# Designing a nanobody against a VapC toxin

The target is a VapC family toxin from a type II toxin-antitoxin system of Lichenihabitans.

Target sequence: MKAVLIDTHALAWGLYASRRLSNVARTTIGEAENVFVSPASLYEMAHKVRLGKWPEMAPFLPNLIDELVEQGIEMVQLDAKICVLAGSMAWPHRDPFDRLLATTALSHAVPIVSADSIFDGIVSRIW

Starting nanobody, numbered sequentially along the chain: EVQLQASGGGFVQPGGSLRLSCAASGATFNIYLMGWFRQAPGKEREFVSAIRADSGGRHYYADSVKGRFTISRDNSKNTVYLQMNSLRAEDTATYYCAWLKKRRYPQPEVYWGQGTQVTVSS

Here is the predicted structure of the unmutated complex.
Amino acid sequence: MKAVLIDTHALAWGLYASRRLSNVARTTIGEAENVFVSPASLYEMAHKVRLGKWPEMAPFLPNLIDELVEQGIEMVQLDAKICVLAGSMAWPHRDPFDRLLATTALSHAVPIVSADSIFDGIVSRIW
Amino acid sequence: EVQLQASGGGFVQPGGSLRLSCAASGATFNIYLMGWFRQAPGKEREFVSAIRADSGGRHYYADSVKGRFTISRDNSKNTVYLQMNSLRAEDTATYYCAWLKKRRYPQPEVYWGQGTQVTVSS
Repeated sequence: MKAVLIDTHALAWGLYASRRLSNVARTTIGEAENVFVSPASLYEMAHKVRLGKWPEMAPFLPNLIDELVEQGIEMVQLDAKICVLAGSMAWPHRDPFDRLLATTALSHAVPIVSADSIFDGIVSRIW
Repeated sequence: EVQLQASGGGFVQPGGSLRLSCAASGATFNIYLMGWFRQAPGKEREFVSAIRADSGGRHYYADSVKGRFTISRDNSKNTVYLQMNSLRAEDTATYYCAWLKKRRYPQPEVYWGQGTQVTVSS
């Protein structure tokens, strides 16, 4: 597998070694030549931590960007075109983070590593 | 391999205090994060508190325990502590310490201690 985009929950589950990260996902990420993460996922994490909805993620936030760089994970650009396309895409799913991730994966022609079957039919999904 | 020994649980009345300890042995270098989780019967394991191993030793708490619980560590003993004050019936659970080493993403596993029971009853 040359490159993959990992979604918000898969990123987090890999950070704190959750058993919710599937074996296929672990193998795919470990063997990929490029592993991409969207800034939208970082915003989602920080937002949920601030609201008290994801306290187990809080210890990882202060150094998250530096840790991702150290691990060779690439933070892809969330440019204006991706944002407009994500907001406009003919897809009934309402979650803005999922729409940004799907558009980002399509823009880079890579599959998404995600437990969420909502991506099926929109972008190639690995789980 | 790292082995974690959790202790200090017991029975206490509401408003009381307990101090939990988690001592690490074995290959204890490259510690990244140490913490406490708890699991009440019929509930999922939930985050309680964590302390980073880097300089500053930043502390993190679930909202339900802020102001009542204090996490600390003693590096000379490879031990992390959880001071639990103003205990409530809702704090009744098995408490597990957890330890994460710096490793390549994705992290392969969290090291877990055996649980120590905390029971808060009138």

All structures and binding effects here come from computation, and none has been measured.

## CDR2 and the CDR3 loop

Round 1 makes R58S in CDR2, and the binder ends up with better predicted binding. R58 rests against the target's P62, whereas serine makes no lasting contact. Losing a contact does not explain a gain, though a long, flexible arginine may cost more to hold in place than it returns. R58S joins the baseline.

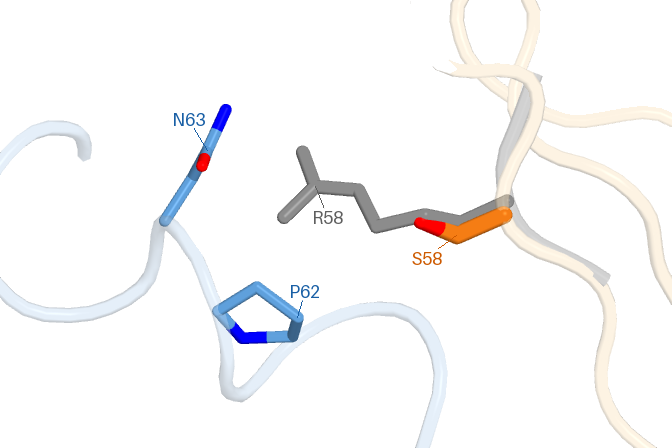
R58S near the target's P62 and N63, with the old side chain in gray, the new one in orange and target residues in blue. Here and below, any dashes link polar atoms that lie close in one sampled model; the text follows the consensus of the predictions, so the two can differ.

Round 2 tries Y105F in CDR3, and modelled engagement of the target falls sharply. Y105 sits in a largely hydrophobic pocket formed by the target's I6, L11, G14, L15, I29, Q71 and I73, and hydrogen-bonds to the backbone of A10 and L11. Phenylalanine lacks the hydroxyl for those bonds, which may matter in this version of the loop, but the variant has no reliable pose to inspect.

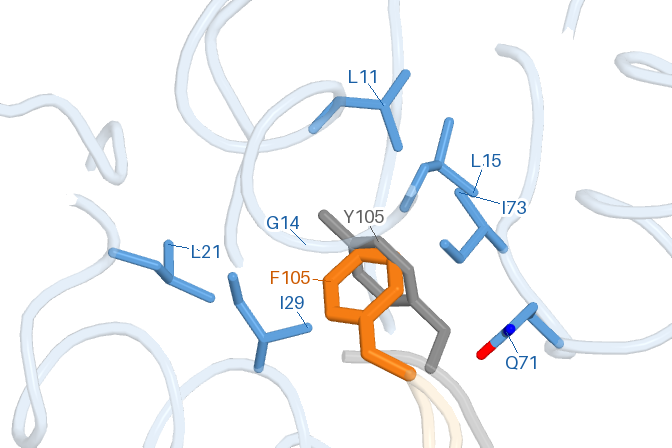
Y105F among the target's L11, G14, L15, L21, I29, Q71 and I73.

In round 3, Q107F likely loses to the baseline by a wide margin. Q107 only grazes the target's G14 and R26. The new ring reaches L11, G14, L15, L21 and I29, and the binder shifts. Fresh contacts appear elsewhere, but the binder's Y105 loses I6 and its bonds to A10 and L11. The two aromatic side chains appear to compete for one pocket.

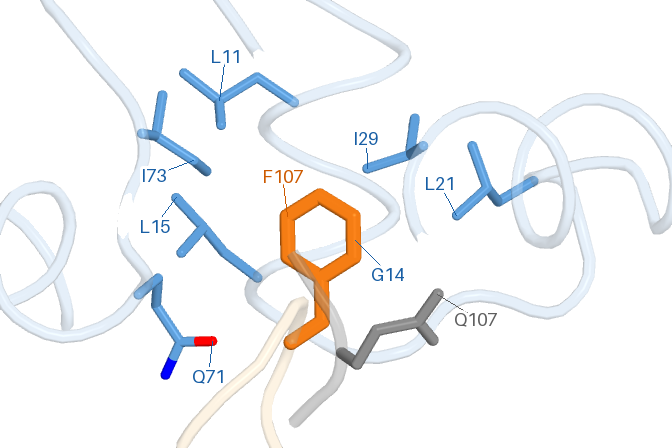
Q107F with the target's L11, G14, L15, L21 and I29, the old binder overlaid on the new pose.

## CDR1 and CDR2, alongside CDR3

The binder bearing Y32F/R103L, in round 4, is predicted to badly underperform the baseline. Originally Y32 in CDR1 leans on the target's F60, and the backbone of R103 in CDR3 bonds to Q71. The variant docks differently, with F32 against E67 and L103 against G14 and L15, still bonded to Q71. Leucine may be drawn toward the hydrophobic pocket, but neither mutation can be blamed individually.

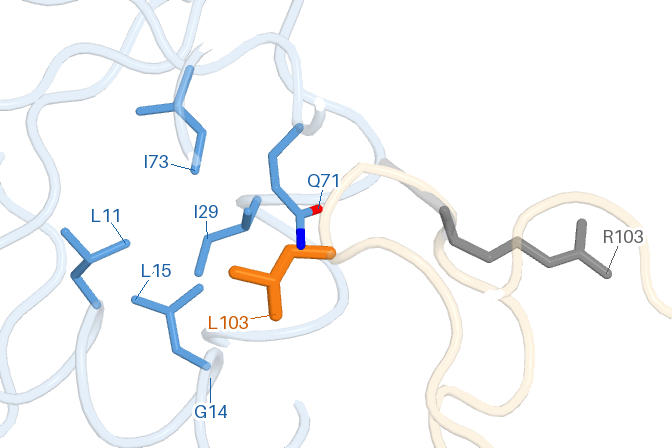
R103L with the target's G14, L15, Q71 and their neighbors, the old binder overlaid on the new pose.

Round 5 brings R52F in CDR2, and computed binding ends up much worse. R52 hydrogen-bonds to the target's N63 and to the backbone of P59. A phenyl ring can do neither, a plausible reason why no convincing complex emerges.

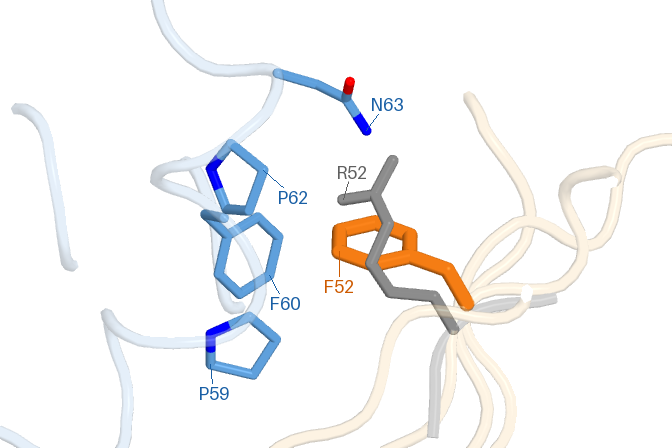
R52F beside the target's P59, F60, P62 and N63.

With Y105H/P106I in round 6, predicted engagement wanes. The smaller, more polar histidine leaves most of the tyrosine's pocket contacts behind and settles by the target's I29, V35 and G72. P106 had lain against G14, L21, R26 and I29, but isoleucine moves in beside L11, G14, L15 and I73. Despite new bonds elsewhere, the binder's K102 loses its salt bridge to the target's E67, and R103 its bond to Q71. The rearranged loop seems a poorer fit.

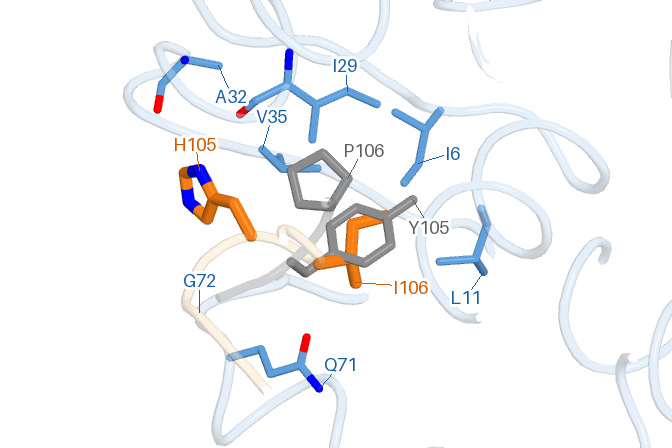
Y105H/P106I with the target's I6, L11, I29, A32, V35, Q71 and G72.

Round 7 tests P106Y, which likely loses heavily on binding. Proline both touches the target and restricts the loop's backbone. Tyrosine removes that restraint and adds bulk next to the binder's Y105. Either could hurt, and the modelled pose is too uncertain to distinguish them.

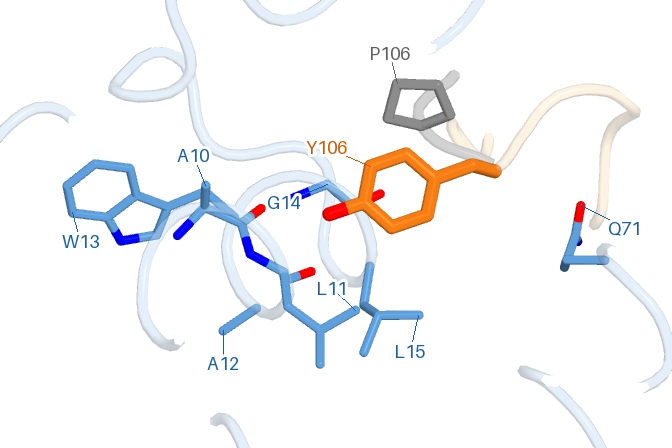
P106Y overlaid on the earlier design's pose, near the target's A10 to L15 and Q71.

In round 8, the binder carrying L33G in CDR1 is expected to fall far short of the baseline. L33 covers the target's P59 and F60, nonpolar rings well suited to a leucine. Glycine removes that cover and may loosen the loop, and no dependable pose is found.

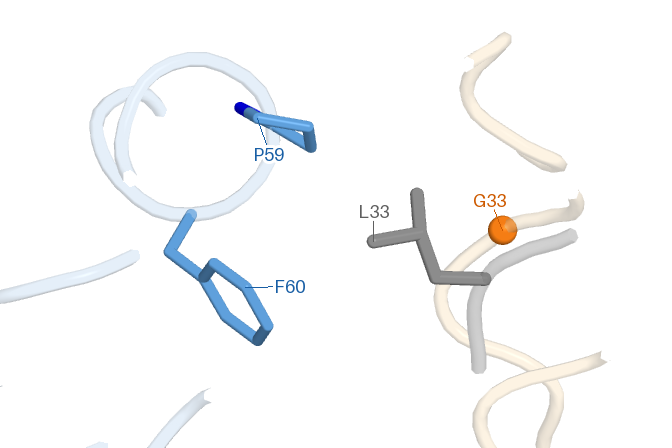
L33G opposite the target's P59 and F60.

Round 9 combines Y32L/Y105F, and the binder ends up with weaker predicted binding. L32 gives up the tyrosine's contact with the target's F60. F105 fills the same pocket as Y105, without the bonds to A10 and L11, while the binder's P106 slips off G14. Phenylalanine can therefore fit here. The setback is milder than with Y105F alone, which suggests that L32 softens it.

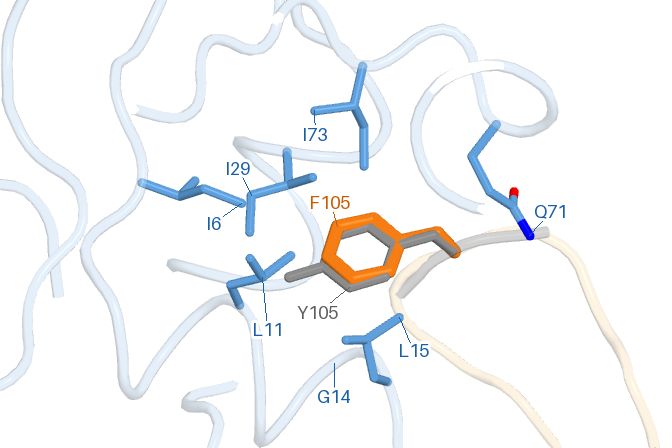
Y105F within the target's I6, L11, G14, L15, I29, Q71 and I73.

For D54R/Y105F in round 10, computed engagement drops steeply. D54 in CDR2 only brushes the target's N63, and arginine reverses its charge, while position 105 again loses its hydroxyl. The variant cannot be placed with confidence. Since Y105F alone does similarly, this says little about D54R.

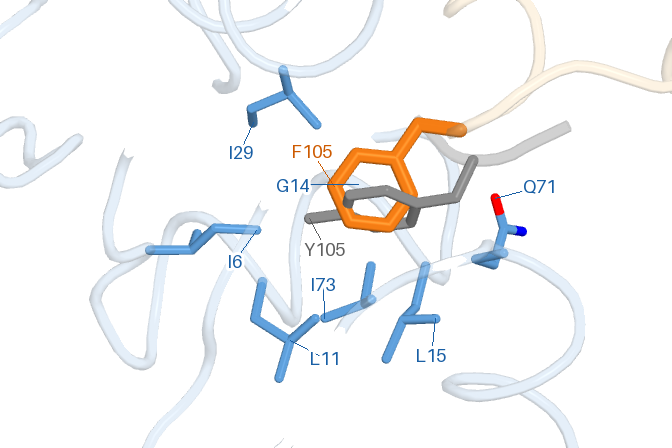
Y105F shown with the target's I6, L11, G14, L15, I29, Q71 and I73.

Round 11 tries R52K, which likely trails the baseline by a long way. Lysine keeps the positive charge and the bond to the target's P59 backbone, but misses N63, and the binder's P106 loses I29. Taken with R52F, this suggests the site favors arginine's broad, flat guanidinium group, and that charge alone is not enough.

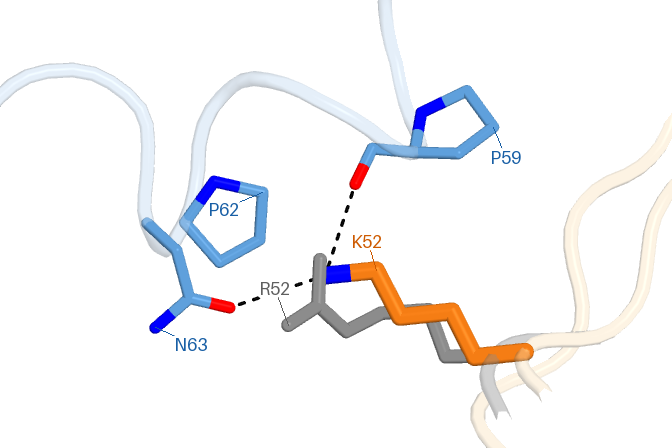
R52K next to the target's P59, P62 and N63.

## Along CDR3

The P106T binder of round 12 is predicted to perform far below the baseline. Threonine is close to proline in size, yet no trustworthy pose replaces the contacts with the target's G14, L21, R26 and I29. With both small and large replacements faring poorly, the loop shape that proline imposes looks like the common factor.

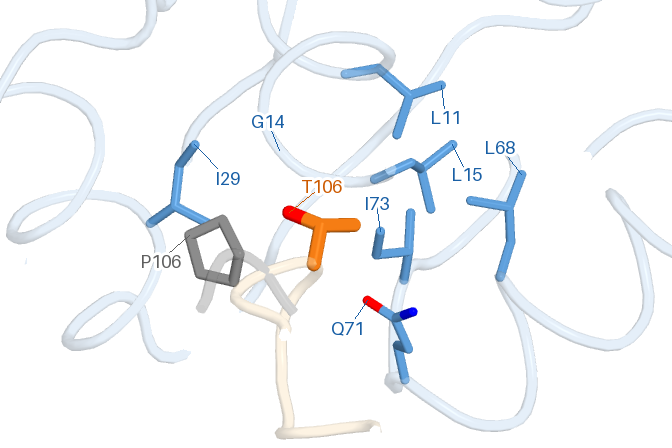
P106T with the target's L11, G14, L15, I29, L68, Q71 and I73.

Round 13 makes L100F, and modelled binding ends up far worse. L100 touches the target's F60, and phenylalanine reaches Y16 as well. The binder's F47 and A50 gain contact with P59, while its P106 loses G14. These contacts do not account for so large a drop, though extra bulk at the base of CDR3 might unsettle its tip.

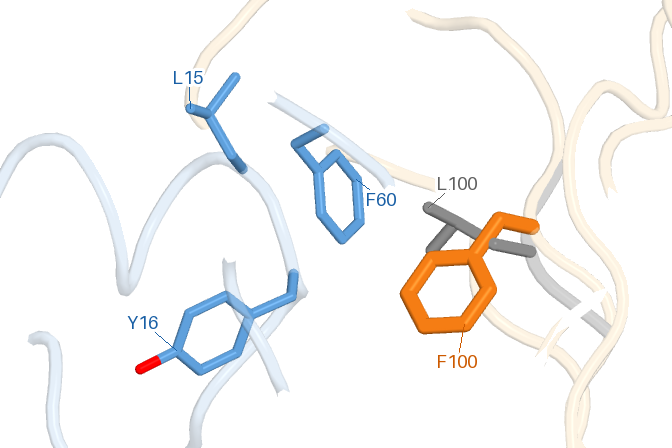
L100F beside the target's L15, Y16 and F60.

Round 14 pairs Y105F/Q107F, and predicted engagement intensifies. F105 occupies the pocket and keeps its backbone bond to the target's Q71. F107, replacing a glutamine that made only glancing contact, now lies outside the pocket against R26 and G30, where glycine's lack of a side chain leaves room for a flat ring. The binder's L100 also gains Y16, and its P108 gains G14.

Each mutation alone is predicted to be very damaging, so the benefit belongs to the pair. Perhaps losing the hydroxyl lets the loop settle so that each ring has its own surface. Both mutations enter the baseline.

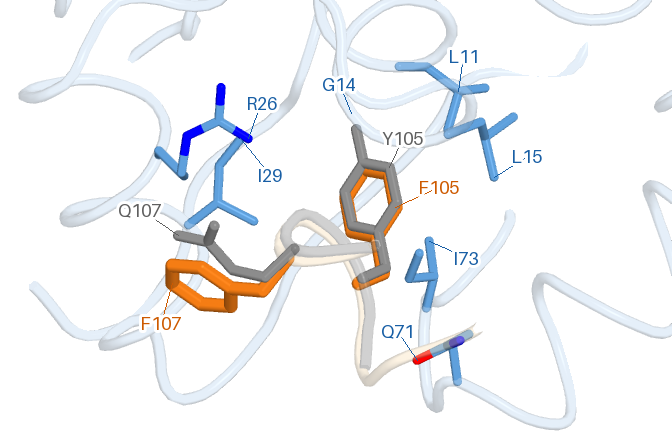
Y105F/Q107F with the target's L11, G14, L15, R26, I29, Q71 and I73.

In round 15, R103Q/P108T likely loses against this new baseline. R103's backbone bond to the target's Q71 dwindles to a faint touch. P108 had rested on G14 and A17, and threonine keeps A17 while hydrogen-bonding to the G14 backbone. That new bond may not repay the lost one and the loss of proline's stiffness, but the two mutations cannot be separated.

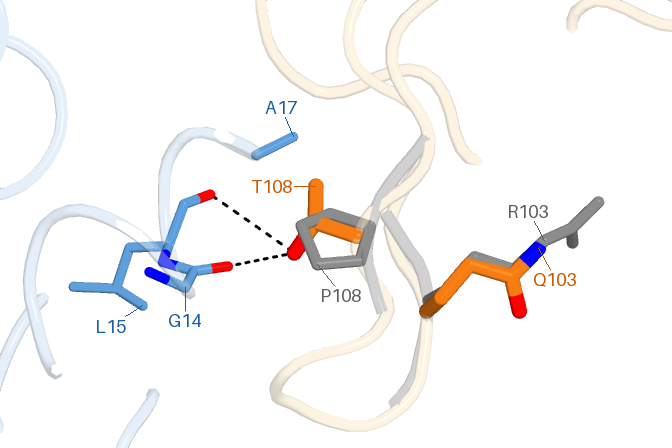
R103Q/P108T, with the target's G14, L15 and A17 drawn.

## The edges of the interface

The binder bearing Y32I, in round 16, is predicted to outperform the baseline. Y32 touches the target's F60, while isoleucine has no steady partner, so the contacts leave the gain unexplained. A smaller aliphatic side chain may suit CDR1 itself, which would also fit the softening seen with Y32L. Y32I is carried forward.

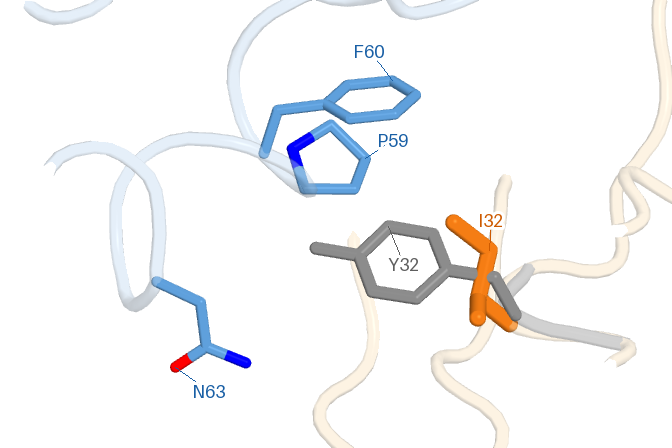
Y32I near the target's P59, F60 and N63.

Round 17 makes G57S in CDR2, and computed binding stays about where it was. Neither residue makes a stable contact with the target, so a small polar addition plausibly has little to affect. The baseline keeps its glycine.

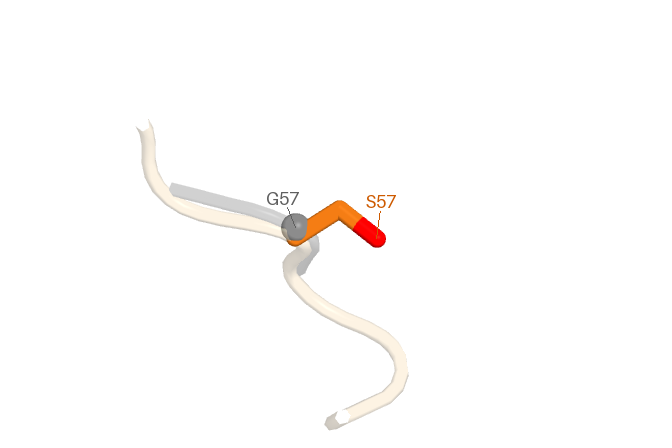
G57S, with no target residue close enough to draw.

With D54E/F107W in round 18, modelled engagement weakens greatly. E54 skims the target's N63 just as aspartate did, W107 lies on the same R26 and G30, and the binder's R52 even gains a bond to N63. The contacts offer no explanation. Tryptophan may be too large for this spot, but the longer acid could also contribute.

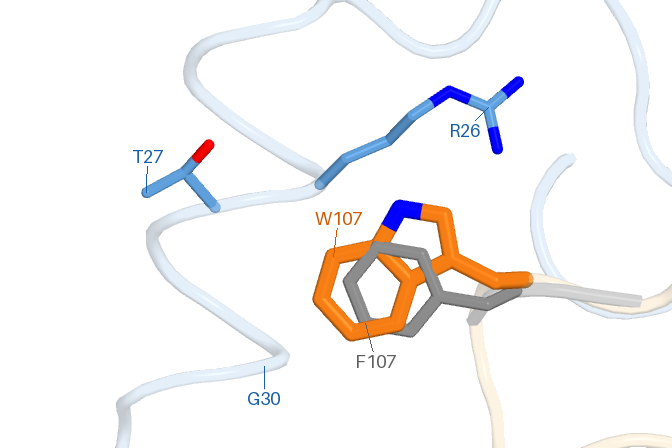
F107W against the target's R26, T27 and G30.

## The whole interface

The best design carries Y32I/R58S/Y105F/Q107F. It is predicted to bind far better than the starting nanobody, with a confidently modelled interface.

Final sequence: EVQLQASGGGFVQPGGSLRLSCAASGATFNIILMGWFRQAPGKEREFVSAIRADSGGSHYYADSVKGRFTISRDNSKNTVYLQMNSLRAEDTATYYCAWLKKRRFPFPEVYWGQGTQVTVSS

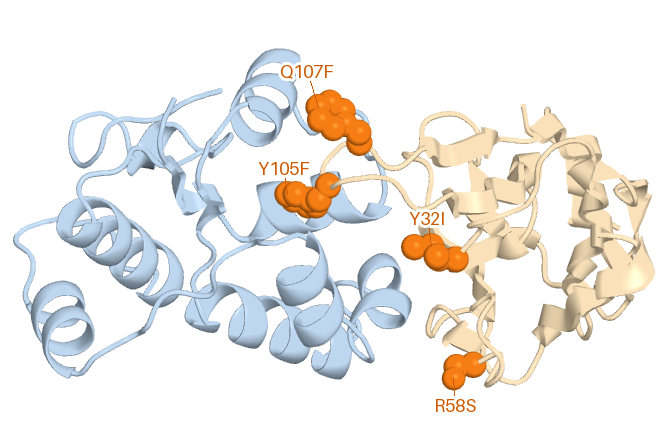
The final complex, with the target in pale blue, the binder in pale orange and the side chains that differ from the start as orange spheres.

The predictions favor a CDR3 that places an aromatic ring in the target's pocket around L11, L15, I29 and I73. Phenylalanine at binder position 105 does best when paired with a second at 107, lying against the target's R26 and G30. Proline is preferred at 106, and the binder's P108 and V110 cover the target's A17. The binder's R103 holds the target's Q71 through its backbone, while K102 forms salt bridges with E67 and E70.

Around the target's P59 and F60, the predictions favor leucines at binder positions 33 and 100, and arginine at 52 to bond with the P59 backbone. The framework contributes too, though it was never varied: F47 and Y60 cover the target's P55, E56, A58 and P59, and E44 pairs with its R20. At binder positions 32 and 58, smaller side chains that leave the target alone are preferred.

The predictions argue against replacing the binder's P106 or R52, stripping L33, enlarging L100, or introducing either CDR3 phenylalanine without the other. Added contacts are a poor guide on this target, especially when they pull CDR3 out of position.